The binder covers a surface where helix, loop and strand meet on a methyltransferase small domain-containing protein from a Thermoprotei archaeon. The patch mixes hydrophobic side chains with acidic and basic ones, and the binder is a nanobody (VHH).

Target sequence: MLFTMELHCNELLKSLRNAIIRRIDNLVILLDTSKVYNPEEDTYLFLDHVEVEEESRVLDMGTGCGIIGLKLARTCREVVGADINPYAVFYANLNALVNGIRNFHAVWSNLFSNIEGCFDYIVFNPPYLEGLATDILEESWYGGWRLVASFLREAQRRVRRGIFILVTEDMLPKLELNAFRIEVLAEKSMWFFEKTLLLKLEKKT

Starting nanobody: DVQLQASGGGSVQAGGSLRLSCVASQNDLFNYSMGWYRQVPGSQRERVALIFMGYTSYAGSVEGRFTISRDNAKNSIYLQMNNLKPEDSAVYYCRASRFGSYWGQGTQVTVSS

Backbone model:
Amino acid sequence: MLFTMELHCNELLKSLRNAIIRRIDNLVILLDTSKVYNPEEDTYLFLDHVEVEEESRVLDMGTGCGIIGLKLARTCREVVGADINPYAVFYANLNALVNGIRNFHAVWSNLFSNIEGCFDYIVFNPPYLEGLATDILEESWYGGWRLVASFLREAQRRVRRGIFILVTEDMLPKLELNAFRIEVLAEKSMWFFEKTLLLKLEKKT
Amino acid sequence: DVQLQASGGGSVQAGGSLRLSCVASQNDLFNYSMGWYRQVPGSQRERVALIFMGYTSYAGSVEGRFTISRDNAKNSIYLQMNNLKPEDSAVYYCRASRFGSYWGQGTQVTVSS
């Protein structure tokens, strides 16, 4: 069963009245932090370490306010943003417009449900890792690794070159990674002993 | 259930070396995260080293001195401990984890000043 969420115009106008403005990597980013994830340290791992070739077509899964995808769009051919949160889709597209970025667009999608075709790279900052309370998929982030595992099953079929993804060390043995060469681009210590890892998963052969 | 047998502990002088071994009962642990932990009486276990496929991670206090390795043919992992210090004295445990955790029996390491 396809489940979609659409926003009424009055809800969008109310959200805009509560929006804040941030400047990140010379991009102007508007978001309502009660509705859309406010970029934090996990986001900056991607901004600081992810690079793609100029001819690349990129999927920014879980695009949020769009900041990762928008930065990449400045250097690559095209970025498609995807998010199950309709406020995220609205703000990501608004932020593309505000910054004059014409090769980015965001669509509503539950993972790949509304995403067609293949990508040179897929980027995914899963919503679980920083504990934001703005998404309608709260039960999925409690499982963490199950969301990532589900994503990887389809992403493997849709990606040509590589996947950039943030995971925890505990997730590693739970994920089907045999098809990939694994490179750790960055690490960040979490609570207790757990580390978050920004991985580049490159297809073998 | 995975059963783990740790060995190789003992007493050494500061600056010495030891090599710990851990043999697993299952033959196909390629997809498990394997690691070494240590515990001093009255303290929580601390992670010392972890290995998953080609990925390794070390506690800051042992980095550069300890090396974790894996021999899939022998269904074993190892911890090479060099330049040992008195604060490395502890009971060392091996662990295998995927959806759950399995622990070996401890092996005592004692480092004299």

Residues are numbered sequentially along each chain, not by an antibody scheme. All structures and outcomes here are computed, and none has been tested by experiment.

At the outset, the nanobody's CDR2 loop lies against target residues Glu169, Leu172, Pro173, Val184, Lys195 and Leu197. CDR1 touches Pro173, CDR3 meets Trp145, Pro173 and Lys174, and framework residue Arg47 forms a salt bridge with the target's Glu169. Each round modifies the parent sequence, meaning the best design so far, and is judged against it.

## Round 1: S57T/F99V

Together, S57T and F99V are predicted to impair binding severely. In the parent, Ser57 of CDR2 hydrogen-bonds to target Glu169 and Lys195, while Phe99 of CDR3 rests against target Trp145 and Lys174. The variant cannot be placed reliably, and the two replacements cannot be judged separately. Both are dropped.

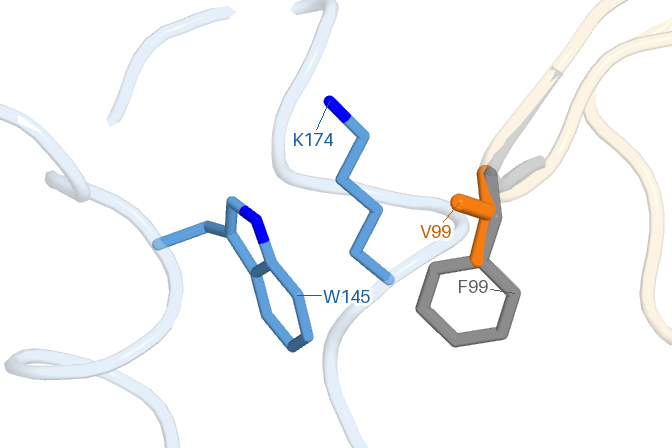
F99V overlaid on the parent's pose near Trp145 and Lys174, with the old side chain gray, the new one orange and target residues blue. These views use one predicted model apiece and draw its polar contacts as dashes; some don't hold up in repeat predictions, and the text doesn't count them.

## Round 2: S57R

S57R is expected to help. Serine's hydrogen bonds give way to a salt bridge with target Glu187, and the binder's Met53 gains contact with target Leu177. The long, positive arginine also comes near target Lys195, but the gains apparently outweigh that repulsion. This variant becomes the parent sequence.

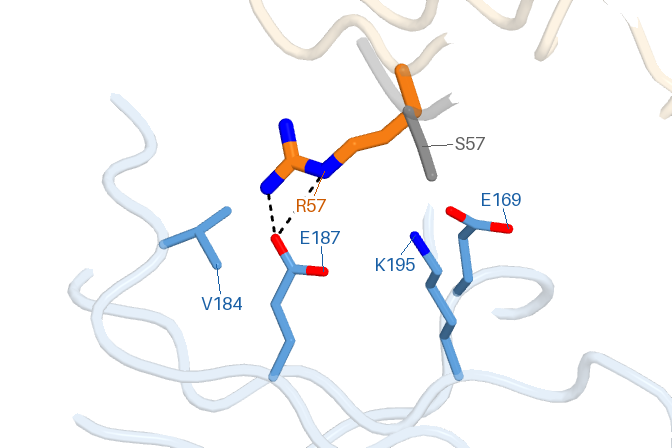
S57R with target Glu169, Val184, Glu187 and Lys195.

## Round 3: Y55F

By the score, Y55F is far inferior. Tyr55 of CDR2 hydrogen-bonds to target Glu169 and packs against that residue, Leu172, Val184 and Leu197. Phenylalanine lacks only the hydroxyl, yet no dependable pose emerges, suggesting that the hydrogen bond helps fix the loop in place. Tyrosine stays.

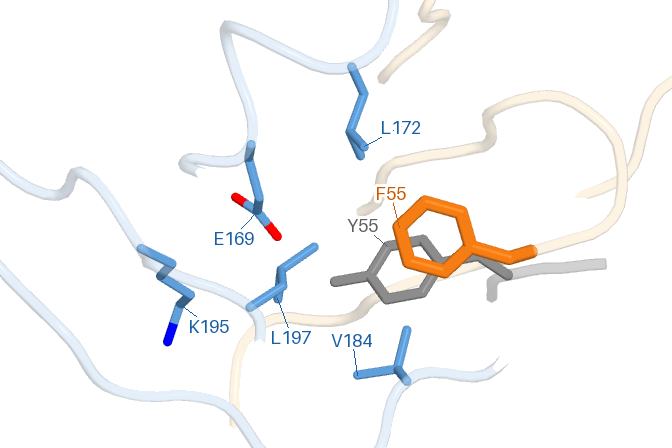
Y55F among target Glu169, Leu172, Val184, Lys195 and Leu197.

## Round 4: Y55M

Y55M is expected to hurt badly. Methionine still reaches target Leu172, Val184 and Leu197, and the binder's Phe52 picks up target Ile182, but both the hydrogen bond and the packing with Glu169 disappear. Hydrophobic contact alone seems a poor substitute for a ring with a polar tip, and the parent stands.

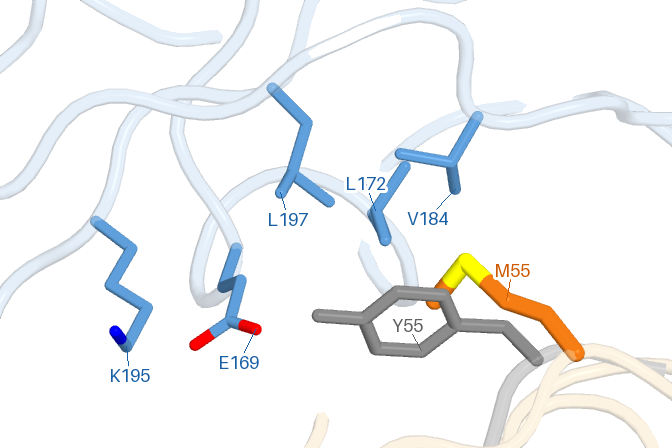
Y55M with target Glu169, Leu172, Val184, Lys195 and Leu197.

## Round 5: R57Y/R98P

The pair R57Y/R98P is predicted to impair binding greatly. In the parent, Arg57 pairs with target Glu187, while Arg98 of CDR3 pairs with target Glu176, lies against Pro173 and hydrogen-bonds to its backbone. Neither new residue can form a salt bridge, and proline also constrains the loop. With no trustworthy pose and two changes at once, the cause is unresolved. Both arginines remain.

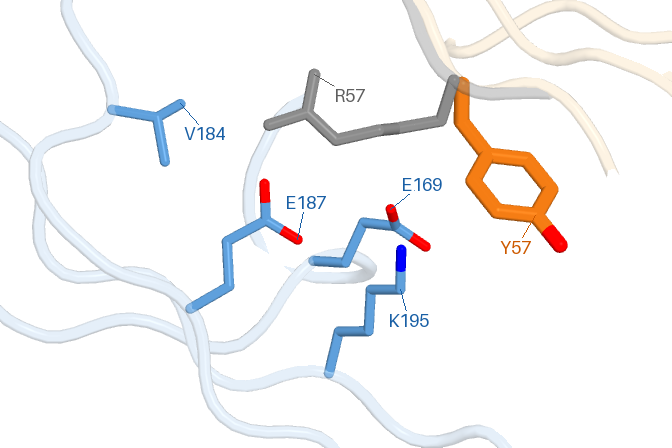
R57Y laid onto the parent's pose beside target Glu169, Val184, Glu187 and Lys195.

## Round 6: S33L

S33L is inferior by the score and is set aside. At this CDR1 position, serine and leucine both touch target Pro173, so the contacts do not explain the loss. The spot may have little room for a larger side chain.

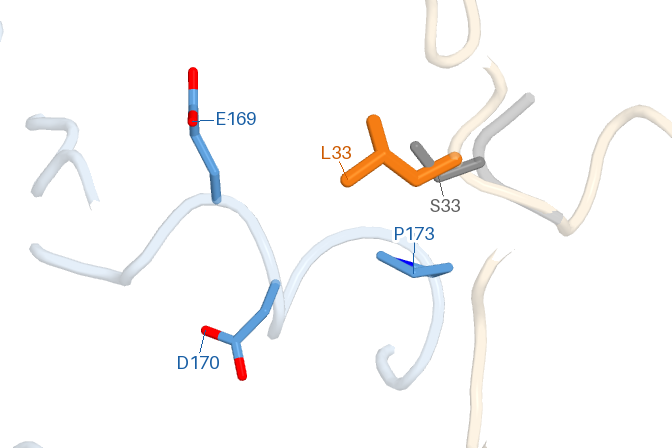
S33L near target Glu169, Asp170 and Pro173.

## Round 7: L50W

A large loss of binding is predicted for L50W. Leu50 of CDR2 sits against target Glu169, the partner of the binder's Arg47 and Tyr55. Tryptophan leaves the pose uncertain, perhaps because its bulky rings disturb that cluster. Leucine is retained.

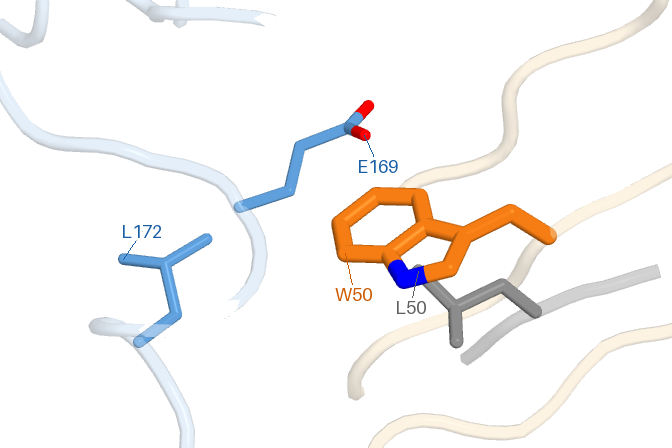
L50W beside target Glu169 and Leu172.

## Round 8: R98A

R98A comes out far inferior by the score, with no reliable placement on the target. Alanine can supply neither the salt bridge to target Glu176 nor the side-chain hydrogen bond to the Pro173 backbone, and it offers little packing surface. This single replacement suggests that Arg98 matters in its own right, and arginine stays.

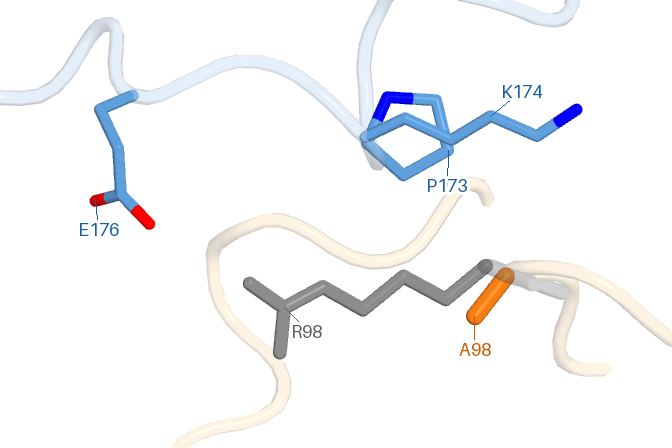
R98A overlaid on the parent's pose with target Pro173, Lys174 and Glu176.

## Round 9: F99L

F99L is expected to hurt considerably. Leucine keeps the position hydrophobic, but the model no longer settles on a convincing complex. The flat face of phenylalanine probably suits the ring of target Trp145 and the hydrocarbon stem of Lys174 better than a branched chain does. The parent is unchanged.

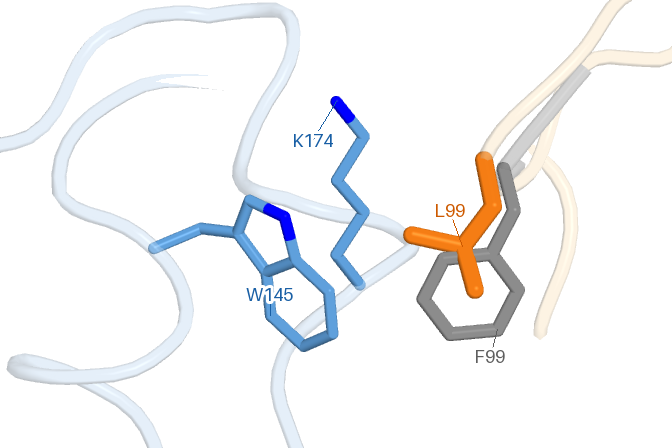
F99L superimposed on the parent's pose next to target Trp145 and Lys174.

## Round 10: L50K/Y55F

Combining L50K with Y55F is predicted to impair binding sharply, and neither is kept. Both original residues contact target Glu169. A lysine could in principle pair with that acid, but the variant has no credible pose. Since Y55F alone has the same effect, this shows only that lysine does not rescue it.

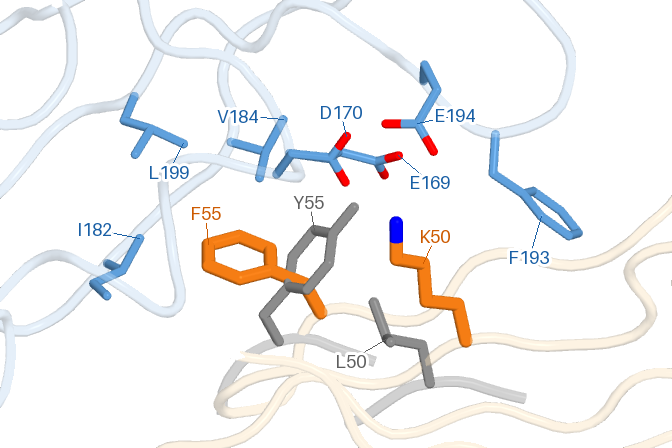
L50K/Y55F with target residues including Glu169, Asp170, Ile182 and Val184.

## Round 11: F30E/G100E

F30E/G100E is superior by the score and becomes the parent sequence. Phe30 of CDR1 only grazes target Asn178, and Gly100 of CDR3 has no lasting partner. Neither glutamate holds a steady contact with the target, although the binder's Met53 gains packing against target Ile182. The benefit may be indirect, through loop shape or overall charge, and cannot be assigned to either replacement.

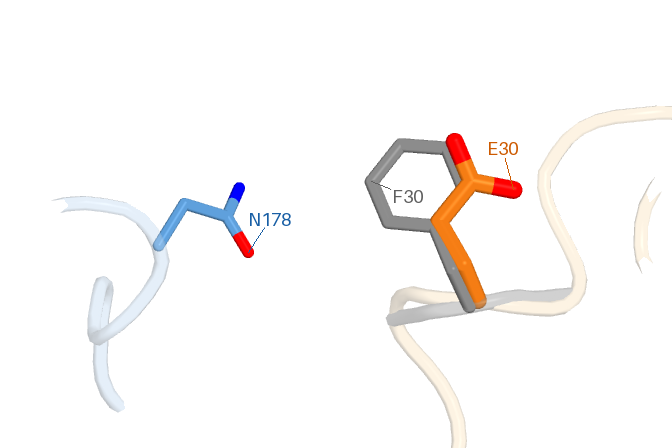
F30E near target Asn178.

## Round 12: F52L/Y55D

F52L and Y55D together are expected to hurt a great deal. The parent's Phe52 covers target Leu172, Pro173 and Leu177, next to the patch held by Tyr55. The variant loses both CDR2 rings, puts a negative charge at a position facing target Glu169, and yields no reliable pose. Either replacement could be responsible, and both are discarded.

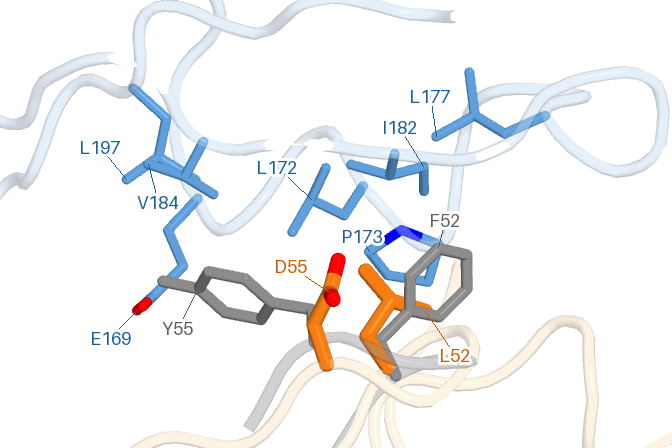
F52L/Y55D laid onto the parent's pose among target Glu169, Leu172, Pro173, Leu177, Ile182, Val184 and Leu197.

## Round 13: M53N

M53N is predicted to impair binding. Met53 of CDR2 leans on target Ile182, whereas the shorter, polar asparagine makes no consistent contact. The binder's Arg47 gains target Phe193 and Arg57 moves away from target Lys195, but these shifts apparently do not repay the lost hydrophobic packing. Methionine remains.

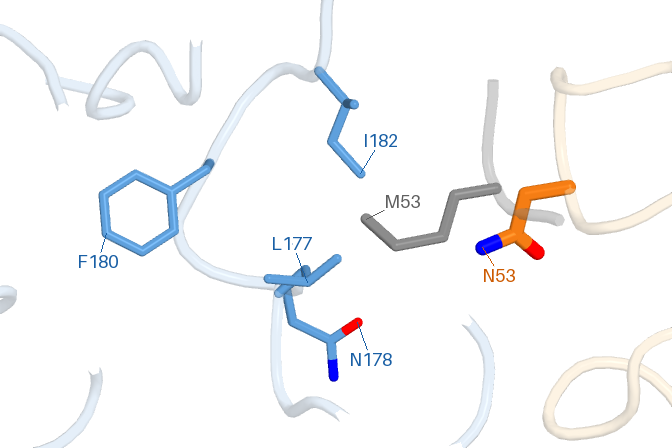
M53N with target Leu177, Asn178, Phe180 and Ile182.

## Round 14: S33I

The score puts S33I far below the parent, which stands. Isoleucine still touches target Pro173, but the binder's Leu50 loses target Glu169 and Met53 loses target Ile182. Taken with S33L, this suggests that bulk fits poorly here, and branching close to the backbone may push CDR2 out of position.

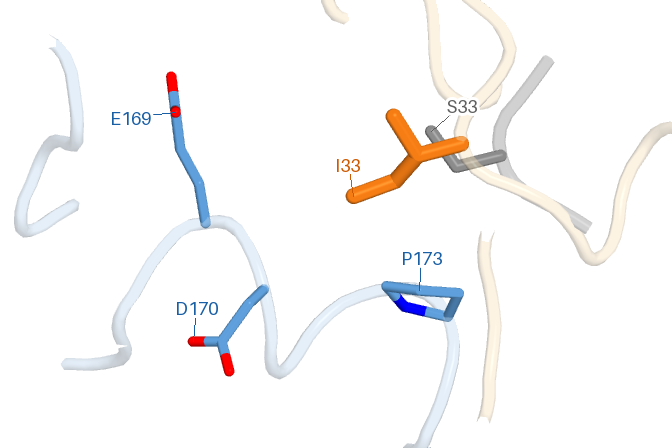
S33I beside target Glu169, Asp170 and Pro173.

## Round 15: G54S

G54S is predicted to improve binding and is carried into the parent sequence. Gly54 of CDR2 has no persistent target contact, and serine just brushes target Ile182. So light a touch hardly explains the gain, though serine may also steady the loop by being less flexible than glycine.

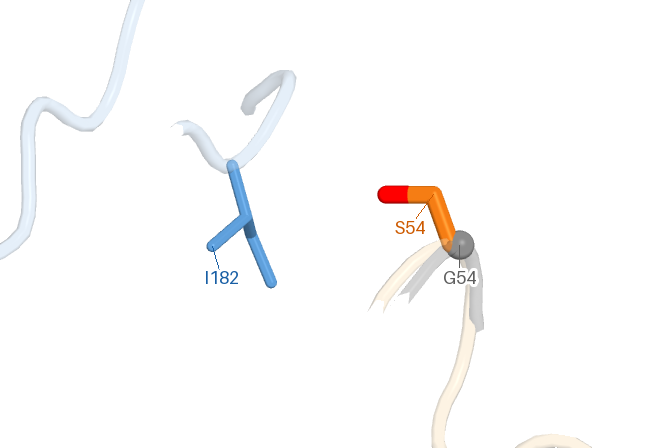
G54S next to target Ile182.

## Round 16: Y55Q

Y55Q is far inferior by the score. Glutamine packs against target Ile182 and hydrogen-bonds to its backbone, abandoning tyrosine's contacts with Glu169, Leu172, Val184 and Leu197. The binder's Arg57 gains a salt bridge to target Glu169, but this does not compensate. A hydrogen bond elsewhere seems no substitute for tyrosine's particular fit, so tyrosine is kept.

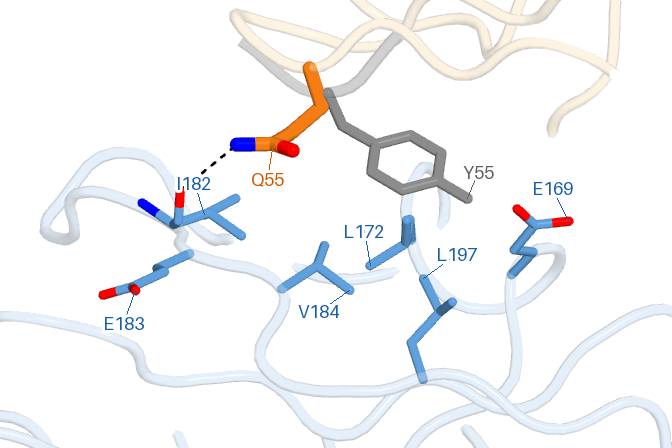
Y55Q with target Glu169, Leu172, Ile182, Glu183, Val184 and Leu197.

## Round 17: S54V

S54V is expected to hurt, and serine stays. Valine, like serine, only skims target Ile182, so the contacts leave the difference unexplained. Its branched side chain may suit the loop's shape less well.

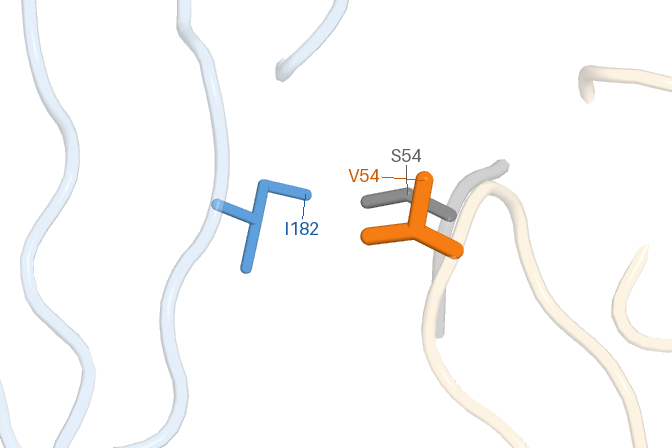
S54V next to target Ile182.

The best design overall is the parent sequence from round 15. It carries F30E/G54S/S57R/G100E, is far superior to the starting nanobody by the score, and has a confidently predicted interface.

Final nanobody: DVQLQASGGGSVQAGGSLRLSCVASQNDLENYSMGWYRQVPGSQRERVALIFMSYTRYAGSVEGRFTISRDNAKNSIYLQMNNLKPEDSAVYYCRASRFESYWGQGTQVTVSS

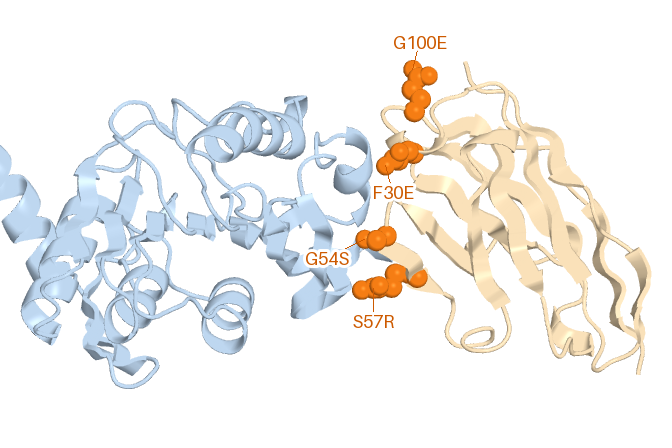
The whole final complex, with the target pale blue, the binder pale orange and side chains that differ from the start shown as orange spheres.

On this target, the predictions favor a binder that combines hydrophobic packing with well-placed polar groups. Binder position 55 calls for tyrosine, whose ring covers target Leu172, Val184 and Leu197 while its hydroxyl reaches Glu169. Position 99 prefers phenylalanine to leucine against target Trp145 and Lys174, and position 53 prefers methionine to asparagine against target Leu177 and Ile182. The binder's Phe52 covers target Leu172 and Pro173, though it is never changed alone.

Arginines meet the target's acids: Arg98 at Glu176 and the Pro173 backbone, Arg57 at Glu187, and the untested Arg47 at Glu169. Serine is the preferred residue among those tried at binder positions 33 and 54, and the glutamates at 30 and 100 are supported only as a pair. The predictions argue against bulk at 33, tryptophan at 50, valine at 54, and even conservative-looking replacements at 55 and 99.